# Fitting a nanobody to a strand edge of TtgV

An exposed β-strand offers backbone hydrogen bonds, but a loop that pairs with it must also suit the surrounding side chains. On the IclR-ED domain of TtgV, a transcriptional regulator from Pseudomonas putida, these pose a mixed problem: hydrophobic groups that favor burial lie beside charged groups that need water or polar partners.

Target sequence: ILSLVKPYLRSLAEELDESVCLASLAGDKIYVLDRIVSERELRVVFPIGINVPAAATAAGKVLLAALPDETLQAALGEQLPVLTSNTLGRKALVKQLSEVRQSGVASDLDEHIDGVCSFATLLDTYLGYYSLAIVMPSSRASKQSDLIKKALLQSKLNIERAIGR

Starting nanobody, numbered sequentially rather than by an antibody scheme: EVQLVESGGGLVQPGGSLRLSCAASGFSISGYSMGWFRQAPGQEREFVALISSSGGDTDYSDSAKGRFTISRDNAKNTVYLQMNSLKPEDTGVYFCAAIPWAFQGRAAPSYEYWGQGTQVTVSS

Modelled complex:
Amino acid sequence: ILSLVKPYLRSLAEELDESVCLASLAGDKIYVLDRIVSERELRVVFPIGINVPAAATAAGKVLLAALPDETLQAALGEQLPVLTSNTLGRKALVKQLSEVRQSGVASDLDEHIDGVCSFATLLDTYLGYYSLAIVMPSSRASKQSDLIKKALLQSKLNIERAIGR
Amino acid sequence: EVQLVESGGGLVQPGGSLRLSCAASGFSISGYSMGWFRQAPGQEREFVALISSSGGDTDYSDSAKGRFTISRDNAKNTVYLQMNSLKPEDTGVYFCAAIPWAFQGRAAPSYEYWGQGTQVTVSS
């Protein structure tokens, strides 16, 4: 999967000049499989191989939204993490996941880490489900969110045209 | 109270070496990327070096690359800057700074905590 997707990660990072991550879901966590790091003077960097709670990240939300309802409830478990004052509770999260299924994009607005926003879309490939995400400082996110979401959806189309199911 | 306290500065001849230390109290550096900045009289504070919270990523200014080494010891809550082959241009006040772990960067305004600085003077 990594070699197949890497050129698209580079292209997206060049277009947006923000960090790009590829991730997968295992249980209640996402795992960062690959990334392209922004060269800006202030940037967000997640190490390859880091795992983070799925419920509080845009990458996690798109992957959770792809689960059947029974599997989703099992993956969320009994207790969701509370990481910031903006972390969603279970009810708000489940409602948002319904919206994600319709729009194809998810957002994380200071929900995982104060000062960090992320945006993501689902990759439905012949190798399985992955998430494609942009991770950035919140200070840069508000004016760019529509541009970022459009770029993510276009990259999703290009990738799925090449390696889709 | 959060504090960063730099030490190890002093007067040194060109070509000499110094090792700066930055001891943190009131918080754990394990949750932070740590940086060194310097400021010469009449100039803006400039980036010298950065080390990620795990120590896996480092970044150096062009002037520091090859001569300076940043390191950290999370158990001692301390960050170091080993400065070799010092030049008169390296003269200034050196500051330690902290930014939350997910962030990296060279922009001084982005850093959350700052030390008071230690003077380094390179002069024949």

The nanobody's CDR3 loop makes backbone hydrogen bonds from Ala102, Gln104 and Arg106 to target Val45, Arg43 and Glu41, respectively. All structures and binding outcomes here are computed, not measured. Each variant is made from and compared with the baseline, the best design so far, and mutations are always in the binder.

## Ala102 to Tyr and Gly105 to Ser

Ala102 pairs with the backbone of target Val45, while Gly105 only grazes target Glu41, Leu42 and Arg43. With both mutated, predicted affinity is higher, and this variant becomes the baseline.

Tyr102 keeps the backbone bond and rests against target Phe46, Ile113 and Val116, while Ser105 meets target Leu42. Binder Trp101, Phe103 and Ser110 each give up some packing. Either mutation could account for the gain.

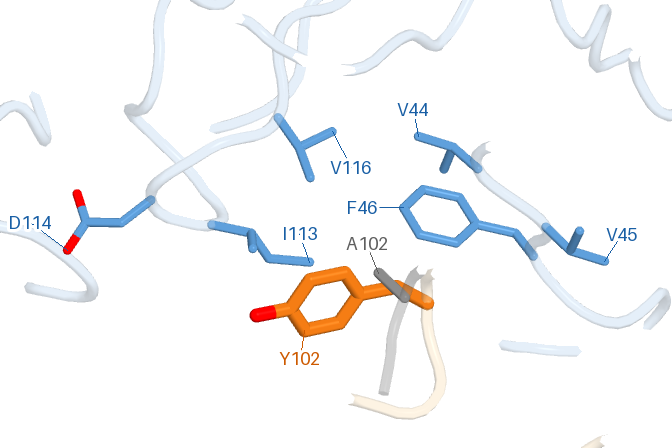
Ala102 to Tyr near target Val45, Phe46, Ile113 and Val116, with the old side chain gray, the new one orange and target residues blue. In every panel, a dashed line is a polar contact in that particular model; a bond that most other predictions lack is treated as absent in the text.

## Phe103 to Leu and Gln104 to Tyr

Phe103 sits among target Leu42, Val44, Val116 and Pro137. Gln104 lies against target Arg43 and Val45, with a hydrogen bond to Arg43 beyond the backbone pairing. Computed binding stays about level, so the baseline stands.

Leu103 retains only Val44. Tyr104 loses the extra hydrogen bond but reaches target Val37, so its broader packing may offset the losses.

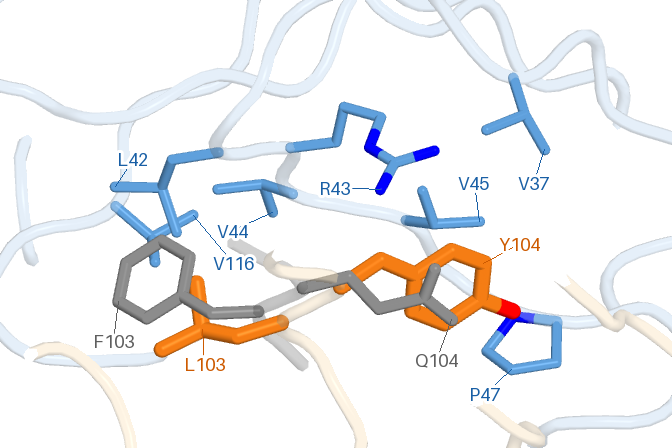
Phe103 to Leu and Gln104 to Tyr, with target Val37, Leu42, Arg43 and Val44.

## Asp59 to Tyr

Asp59, in CDR2, forms a salt bridge with target Arg43. The tyrosine variant scores about the same as the baseline and is set aside. Tyr59 hydrogen-bonds to the arginine and lies against it, plausibly substituting for the charge pair.

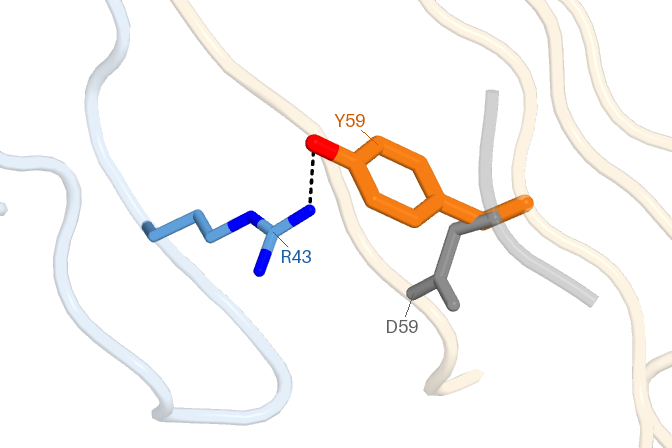
Asp59 to Tyr beside target Arg43.

## Trp101 to Leu and Phe103 to Val

Trp101 covers target Phe46, Pro47 and Ile50, and Phe103 occupies the patch around target Val44. Predicted affinity is far lower, and no reliable bound structure emerges. The smaller side chains probably cover too little hydrophobic surface, though their effects cannot be separated.

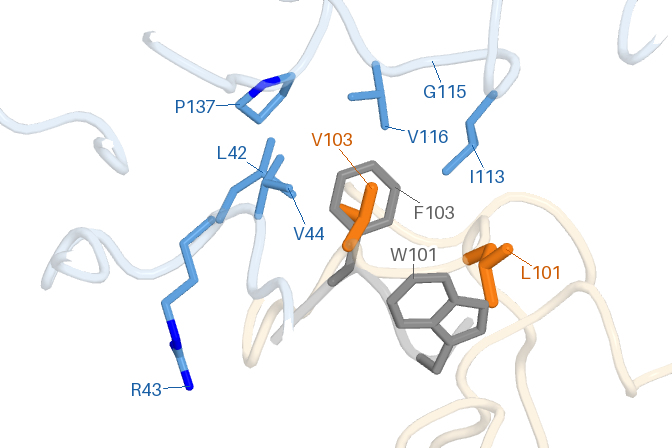
Trp101 to Leu and Phe103 to Val, with target Leu42, Val44, Ile113 and Val116.

## Tyr102 to Phe

Tyr102 contacts target Phe46, Ile113 and Val116. Removing its hydroxyl leaves computed binding essentially unchanged, and tyrosine stays. Phe102 preserves that packing and the backbone bond, suggesting that the hydroxyl adds little.

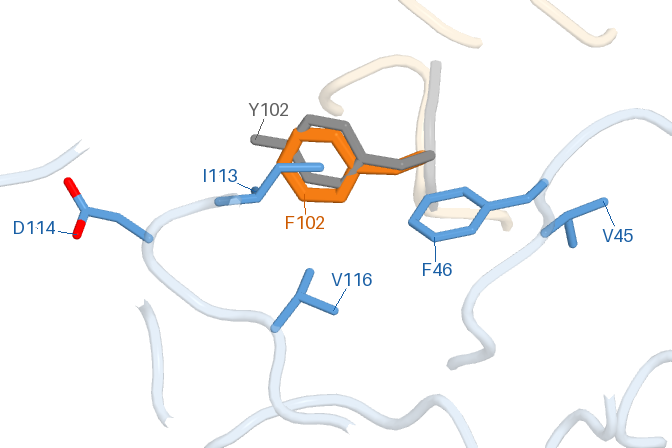
Tyr102 to Phe among target Phe46, Ile113 and Val116.

## Tyr102 to Ala

This mutation takes the whole ring away from target Phe46, Ile113 and Val116. Predicted affinity holds steady, and the baseline is retained.

Ala102 keeps the backbone bond and touches Phe46, while binder Trp101 and Phe103 regain target Ile113 and Gly115, perhaps compensating. This variant differs from the start only by Ser105, which points to the serine as the main source of the earlier gain.

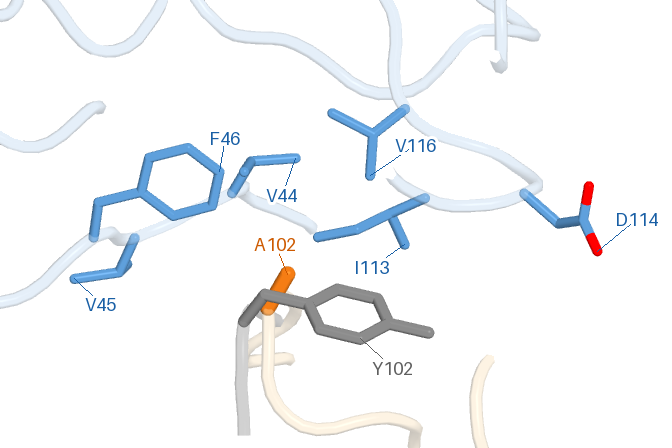
Tyr102 to Ala, with target Val45, Phe46, Ile113 and Val116.

## Asp59 to Gln

A neutral amide replaces the aspartate paired with target Arg43. The variant scores on a par with the baseline and is not kept. Gln59 hardly reaches Arg43, and the salt bridge from binder Asp57 to target Arg35 also disappears. These charge pairs may contribute little overall, as is common where water competes for them.

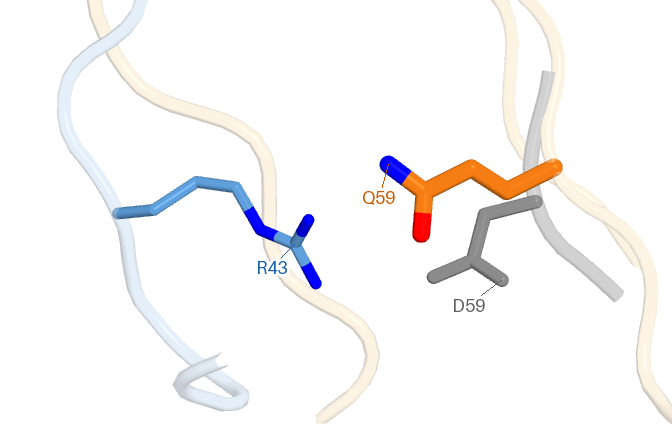
Asp59 to Gln beside target Arg43.

## Tyr102 to Phe and Gln104 to Leu

Tyr102 lies against target Phe46, and Gln104 hydrogen-bonds to target Arg43. Together the mutations are predicted to weaken binding. Both positions keep their packing and backbone bonds, but leucine cannot make the extra bond to Arg43. Since Phe102 alone is neutral, Leu104 is the likelier cause.

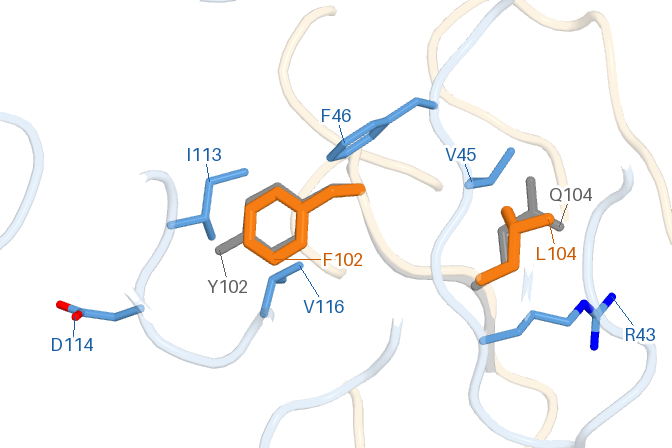
Tyr102 to Phe and Gln104 to Leu, with target Arg43, Val45 and Phe46.

## Gln104 to Leu and Ser110 to Gly

Gln104 engages target Arg43 and Val45, whereas Ser110, later in CDR3, only brushes target Leu42. Computed binding goes down slightly. Gly110 makes no lasting contact, and binder Ser105 loses its packing with Leu42. Leu104 again lacks the extra hydrogen bond, which may explain the dip.

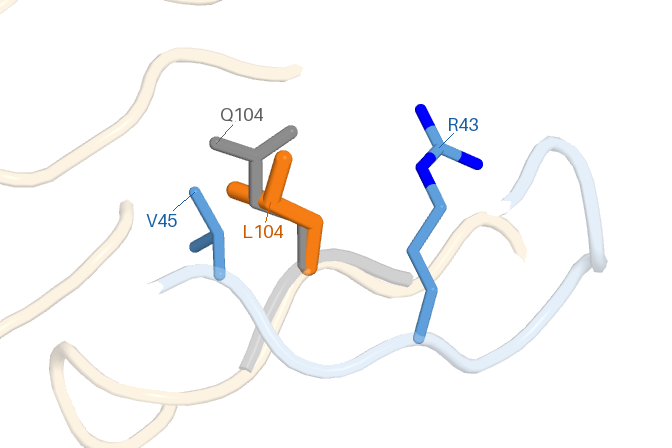
Gln104 to Leu beside target Arg43 and Val45.

## Phe103 to Trp and Ser110 to Ile

Phe103 nestles against target Leu42, Val44, Val116 and Pro137, with Ser110 at the fringe of Leu42. This variant scores far below the baseline.

Trp103 gains target Arg43 but loses Val116, and Ile110 still scarcely meets Leu42. The larger ring may fit poorly, but isoleucine could equally be responsible.

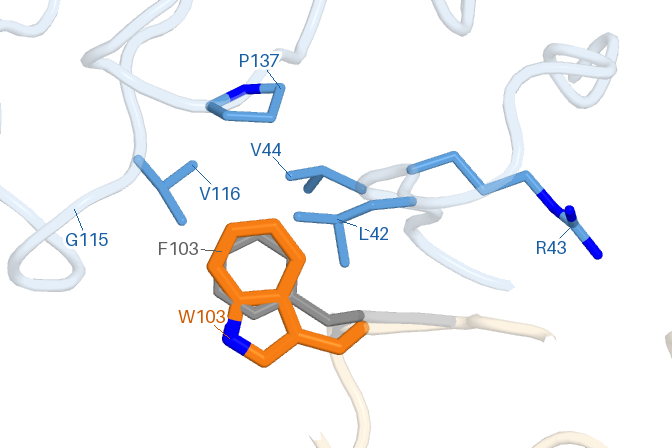
Phe103 to Trp among target Leu42, Arg43, Val44, Val116 and Pro137.

## Trp101 to Glu and Gln104 to Ile

Trp101 spans target Phe46, Pro47 and Ile50, while Gln104 bonds to target Arg43. Predicted affinity is lower for the pair.

Glu101 has no stable contact, and binder Tyr102 picks up Pro47 and Ile50 while leaving target Val116. Ile104 lacks the extra hydrogen bond. A carboxylate is ill suited to a hydrophobic patch, so both mutations may contribute.

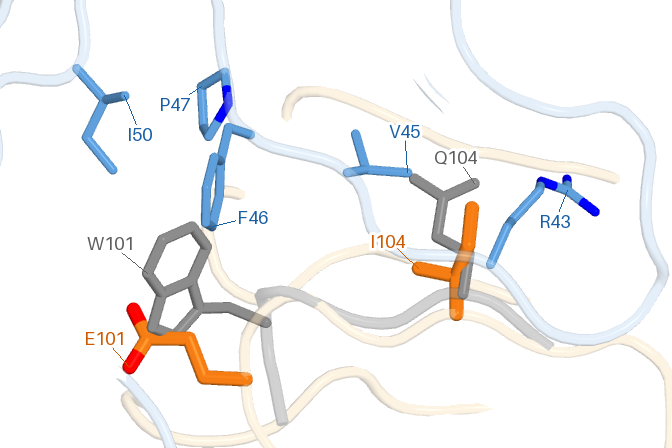
Trp101 to Glu and Gln104 to Ile, with target Arg43, Phe46, Pro47 and Ile50.

## Ser105 to Ile and Ser110 to Phe

Both serines lie by target Leu42, Ser105 closely and Ser110 marginally. Computed binding drops sharply, and the nanobody cannot be placed with confidence. Bulky hydrophobic groups may crowd or reshape this part of the loop.

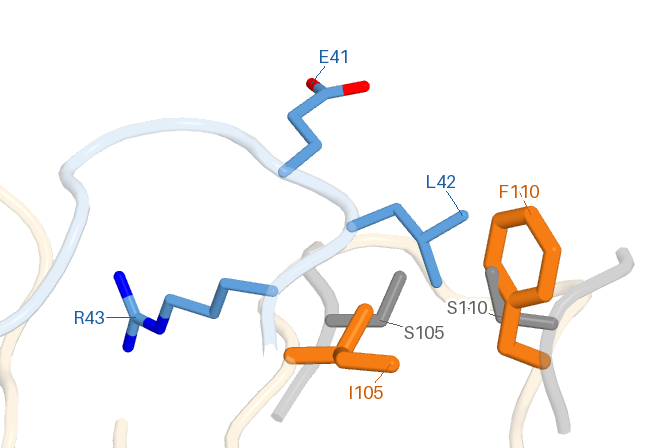
Ser105 to Ile and Ser110 to Phe near target Glu41, Leu42 and Arg43.

## Tyr102 to Phe and Gln104 to Ile

Tyr102 touches target Phe46, Ile113 and Val116, and Gln104 touches target Arg43 and Val45. The combination is predicted to weaken binding greatly.

Phe102 loses Phe46, and Ile104 loses the extra bond to Arg43. Isoleucine is the stronger suspect because Phe102 alone is tolerated, although these modest contact changes do not explain so large a drop.

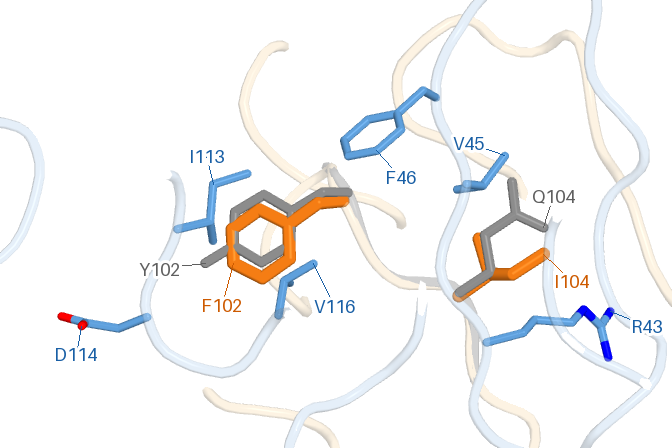
Tyr102 to Phe and Gln104 to Ile, with target Arg43, Val45 and Phe46.

## Tyr102 to Phe and Gln104 to Trp

The ring beside target Phe46 again loses its hydroxyl, while an indole replaces the amide at target Arg43. Predicted affinity is much lower, with no dependable binding geometry. Tryptophan may be too broad for a position that accommodates tyrosine alongside Leu103.

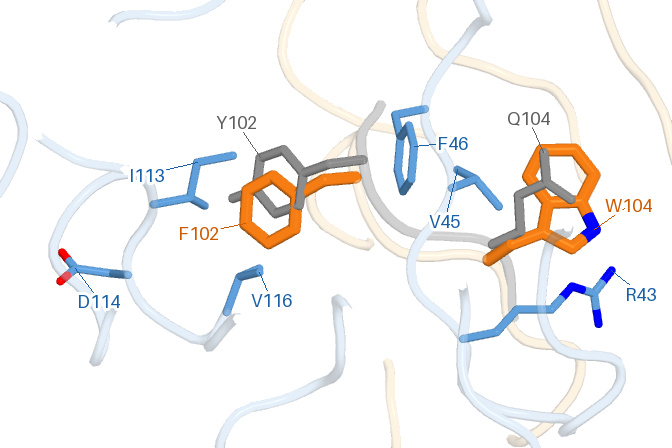
Tyr102 to Phe and Gln104 to Trp, with target Arg43, Val45 and Phe46.

## Ser110 to Val

Ser110 makes only glancing contact with target Leu42. This single mutation scores far below the baseline.

Val110 is just as peripheral, so the contacts offer little explanation. A branched, nonpolar side chain might disturb the conformation of CDR3. Position 110 could therefore account for much of the loss in the Ile110 and Phe110 variants.

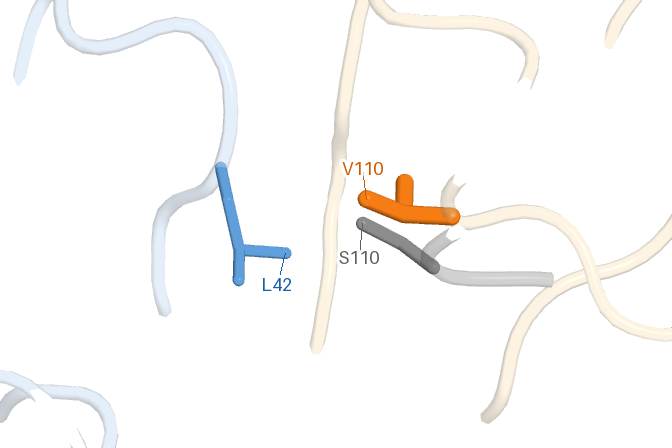
Ser110 to Val beside target Leu42.

## Phe103 to Trp and Gln104 to Asp

Phe103 fills the patch around target Val44, and Gln104 lies along target Arg43 and Val45. Computed binding goes down steeply, leaving no trustworthy structure to inspect. Aspartate may be too short to reproduce glutamine's contacts, despite complementing the arginine's charge, or Trp103 may be too large.

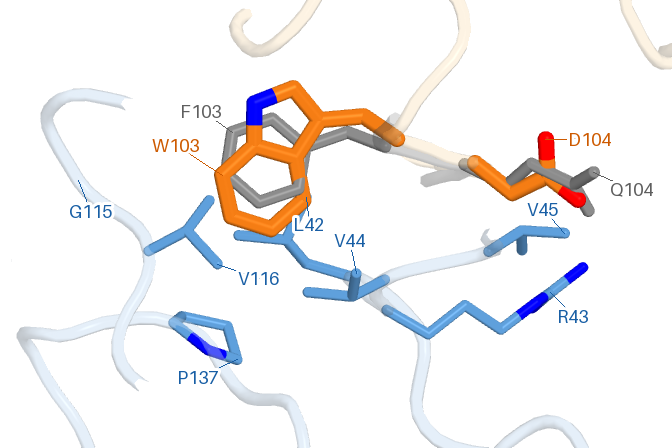
Phe103 to Trp and Gln104 to Asp, with target Leu42, Arg43, Val44 and Val45.

## Asp59 to Glu and Ser110 to Asp

Asp59 pairs with target Arg43, and Ser110 skims target Leu42. These mutations are predicted to strengthen binding, and both enter the baseline.

Glu59 keeps the salt bridge, while Asp110 now rests against Leu42. The tolerance of position 59 and the sensitivity of position 110 hint that Asp110 matters more, but neither mutation is tested alone.

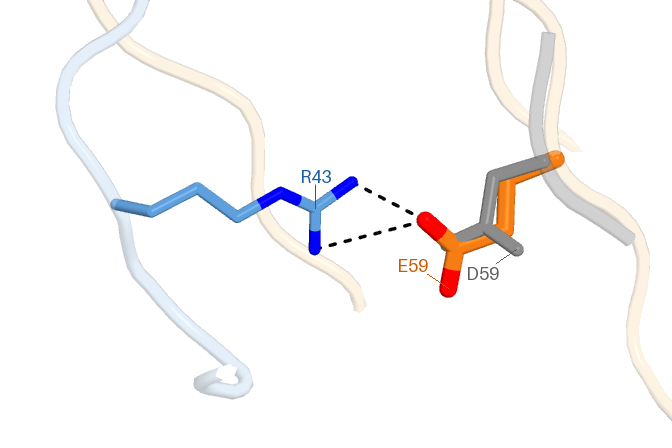
Asp59 to Glu beside target Arg43.

## Ala107 to Arg

In this baseline, Ala107 of CDR3 touches target Glu41. Predicted affinity is slightly higher with arginine, which is carried forward. Arg107 keeps the same contact without a modelled salt bridge, so looser attraction between the opposite charges may explain the small gain.

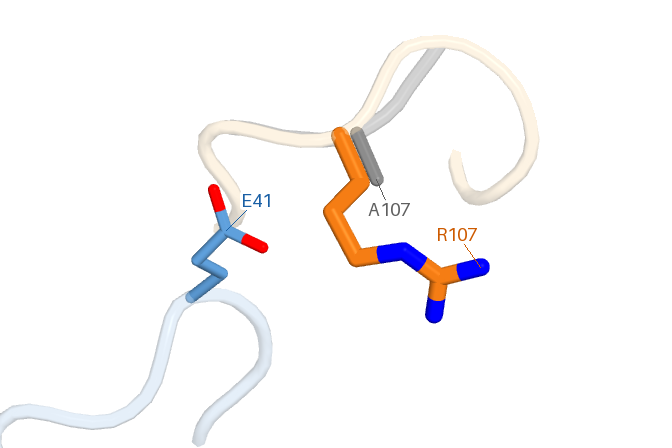
Ala107 to Arg beside target Glu41.

## Gln104 to Val

Gln104 still contacts target Arg43 and Val45. With valine, the variant scores below the baseline. Packing and backbone pairing survive, but the extra bond to Arg43 does not. This isolated mutation supports the idea that losing the bond is costly unless something compensates.

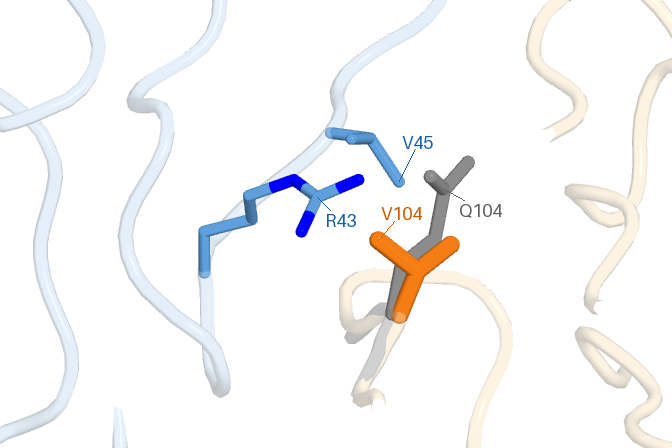
Gln104 to Val beside target Arg43 and Val45.

## The resulting design

The best design carries Asp59 to Glu, Ala102 to Tyr, Gly105 to Ser, Ala107 to Arg and Ser110 to Asp. Its predicted affinity is far higher than that of the start, and its interface is modelled with confidence.

Final sequence: EVQLVESGGGLVQPGGSLRLSCAASGFSISGYSMGWFRQAPGQEREFVALISSSGGDTEYSDSAKGRFTISRDNAKNTVYLQMNSLKPEDTGVYFCAAIPWYFQSRRAPDYEYWGQGTQVTVSS

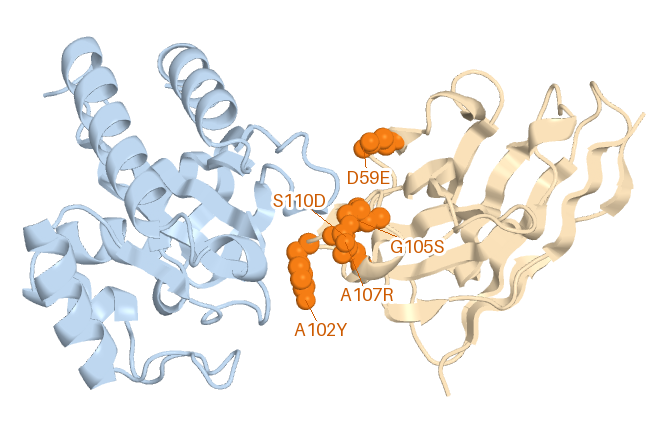
The final complex, with the target pale blue, the binder pale orange and side chains that differ from the start as orange spheres.

## What TtgV wants from a binder

The predictions favor a CDR3 that pairs with the backbone of target Glu41, Arg43 and Val45 and covers the adjacent hydrophobic patches with Trp101 and Phe103. At binder position 104 they favor glutamine, which both packs against Arg43 and hydrogen-bonds to it. Serine suits position 105, where in the final design it touches target Leu42 and bonds to the Glu41 backbone.

Binder position 110 does best with a small polar or acidic residue, and arginine at 107 offers a slight predicted benefit. Positions 59 and 102 are permissive, despite their conspicuous contacts.

The predictions argue against aliphatic residues at 104, branched or bulky hydrophobic residues at 110, and shrinking Trp101 and Phe103 together. Glu101, Trp103, Trp104, Asp104 and Ile105 also look unfavorable, though each appears only alongside another mutation.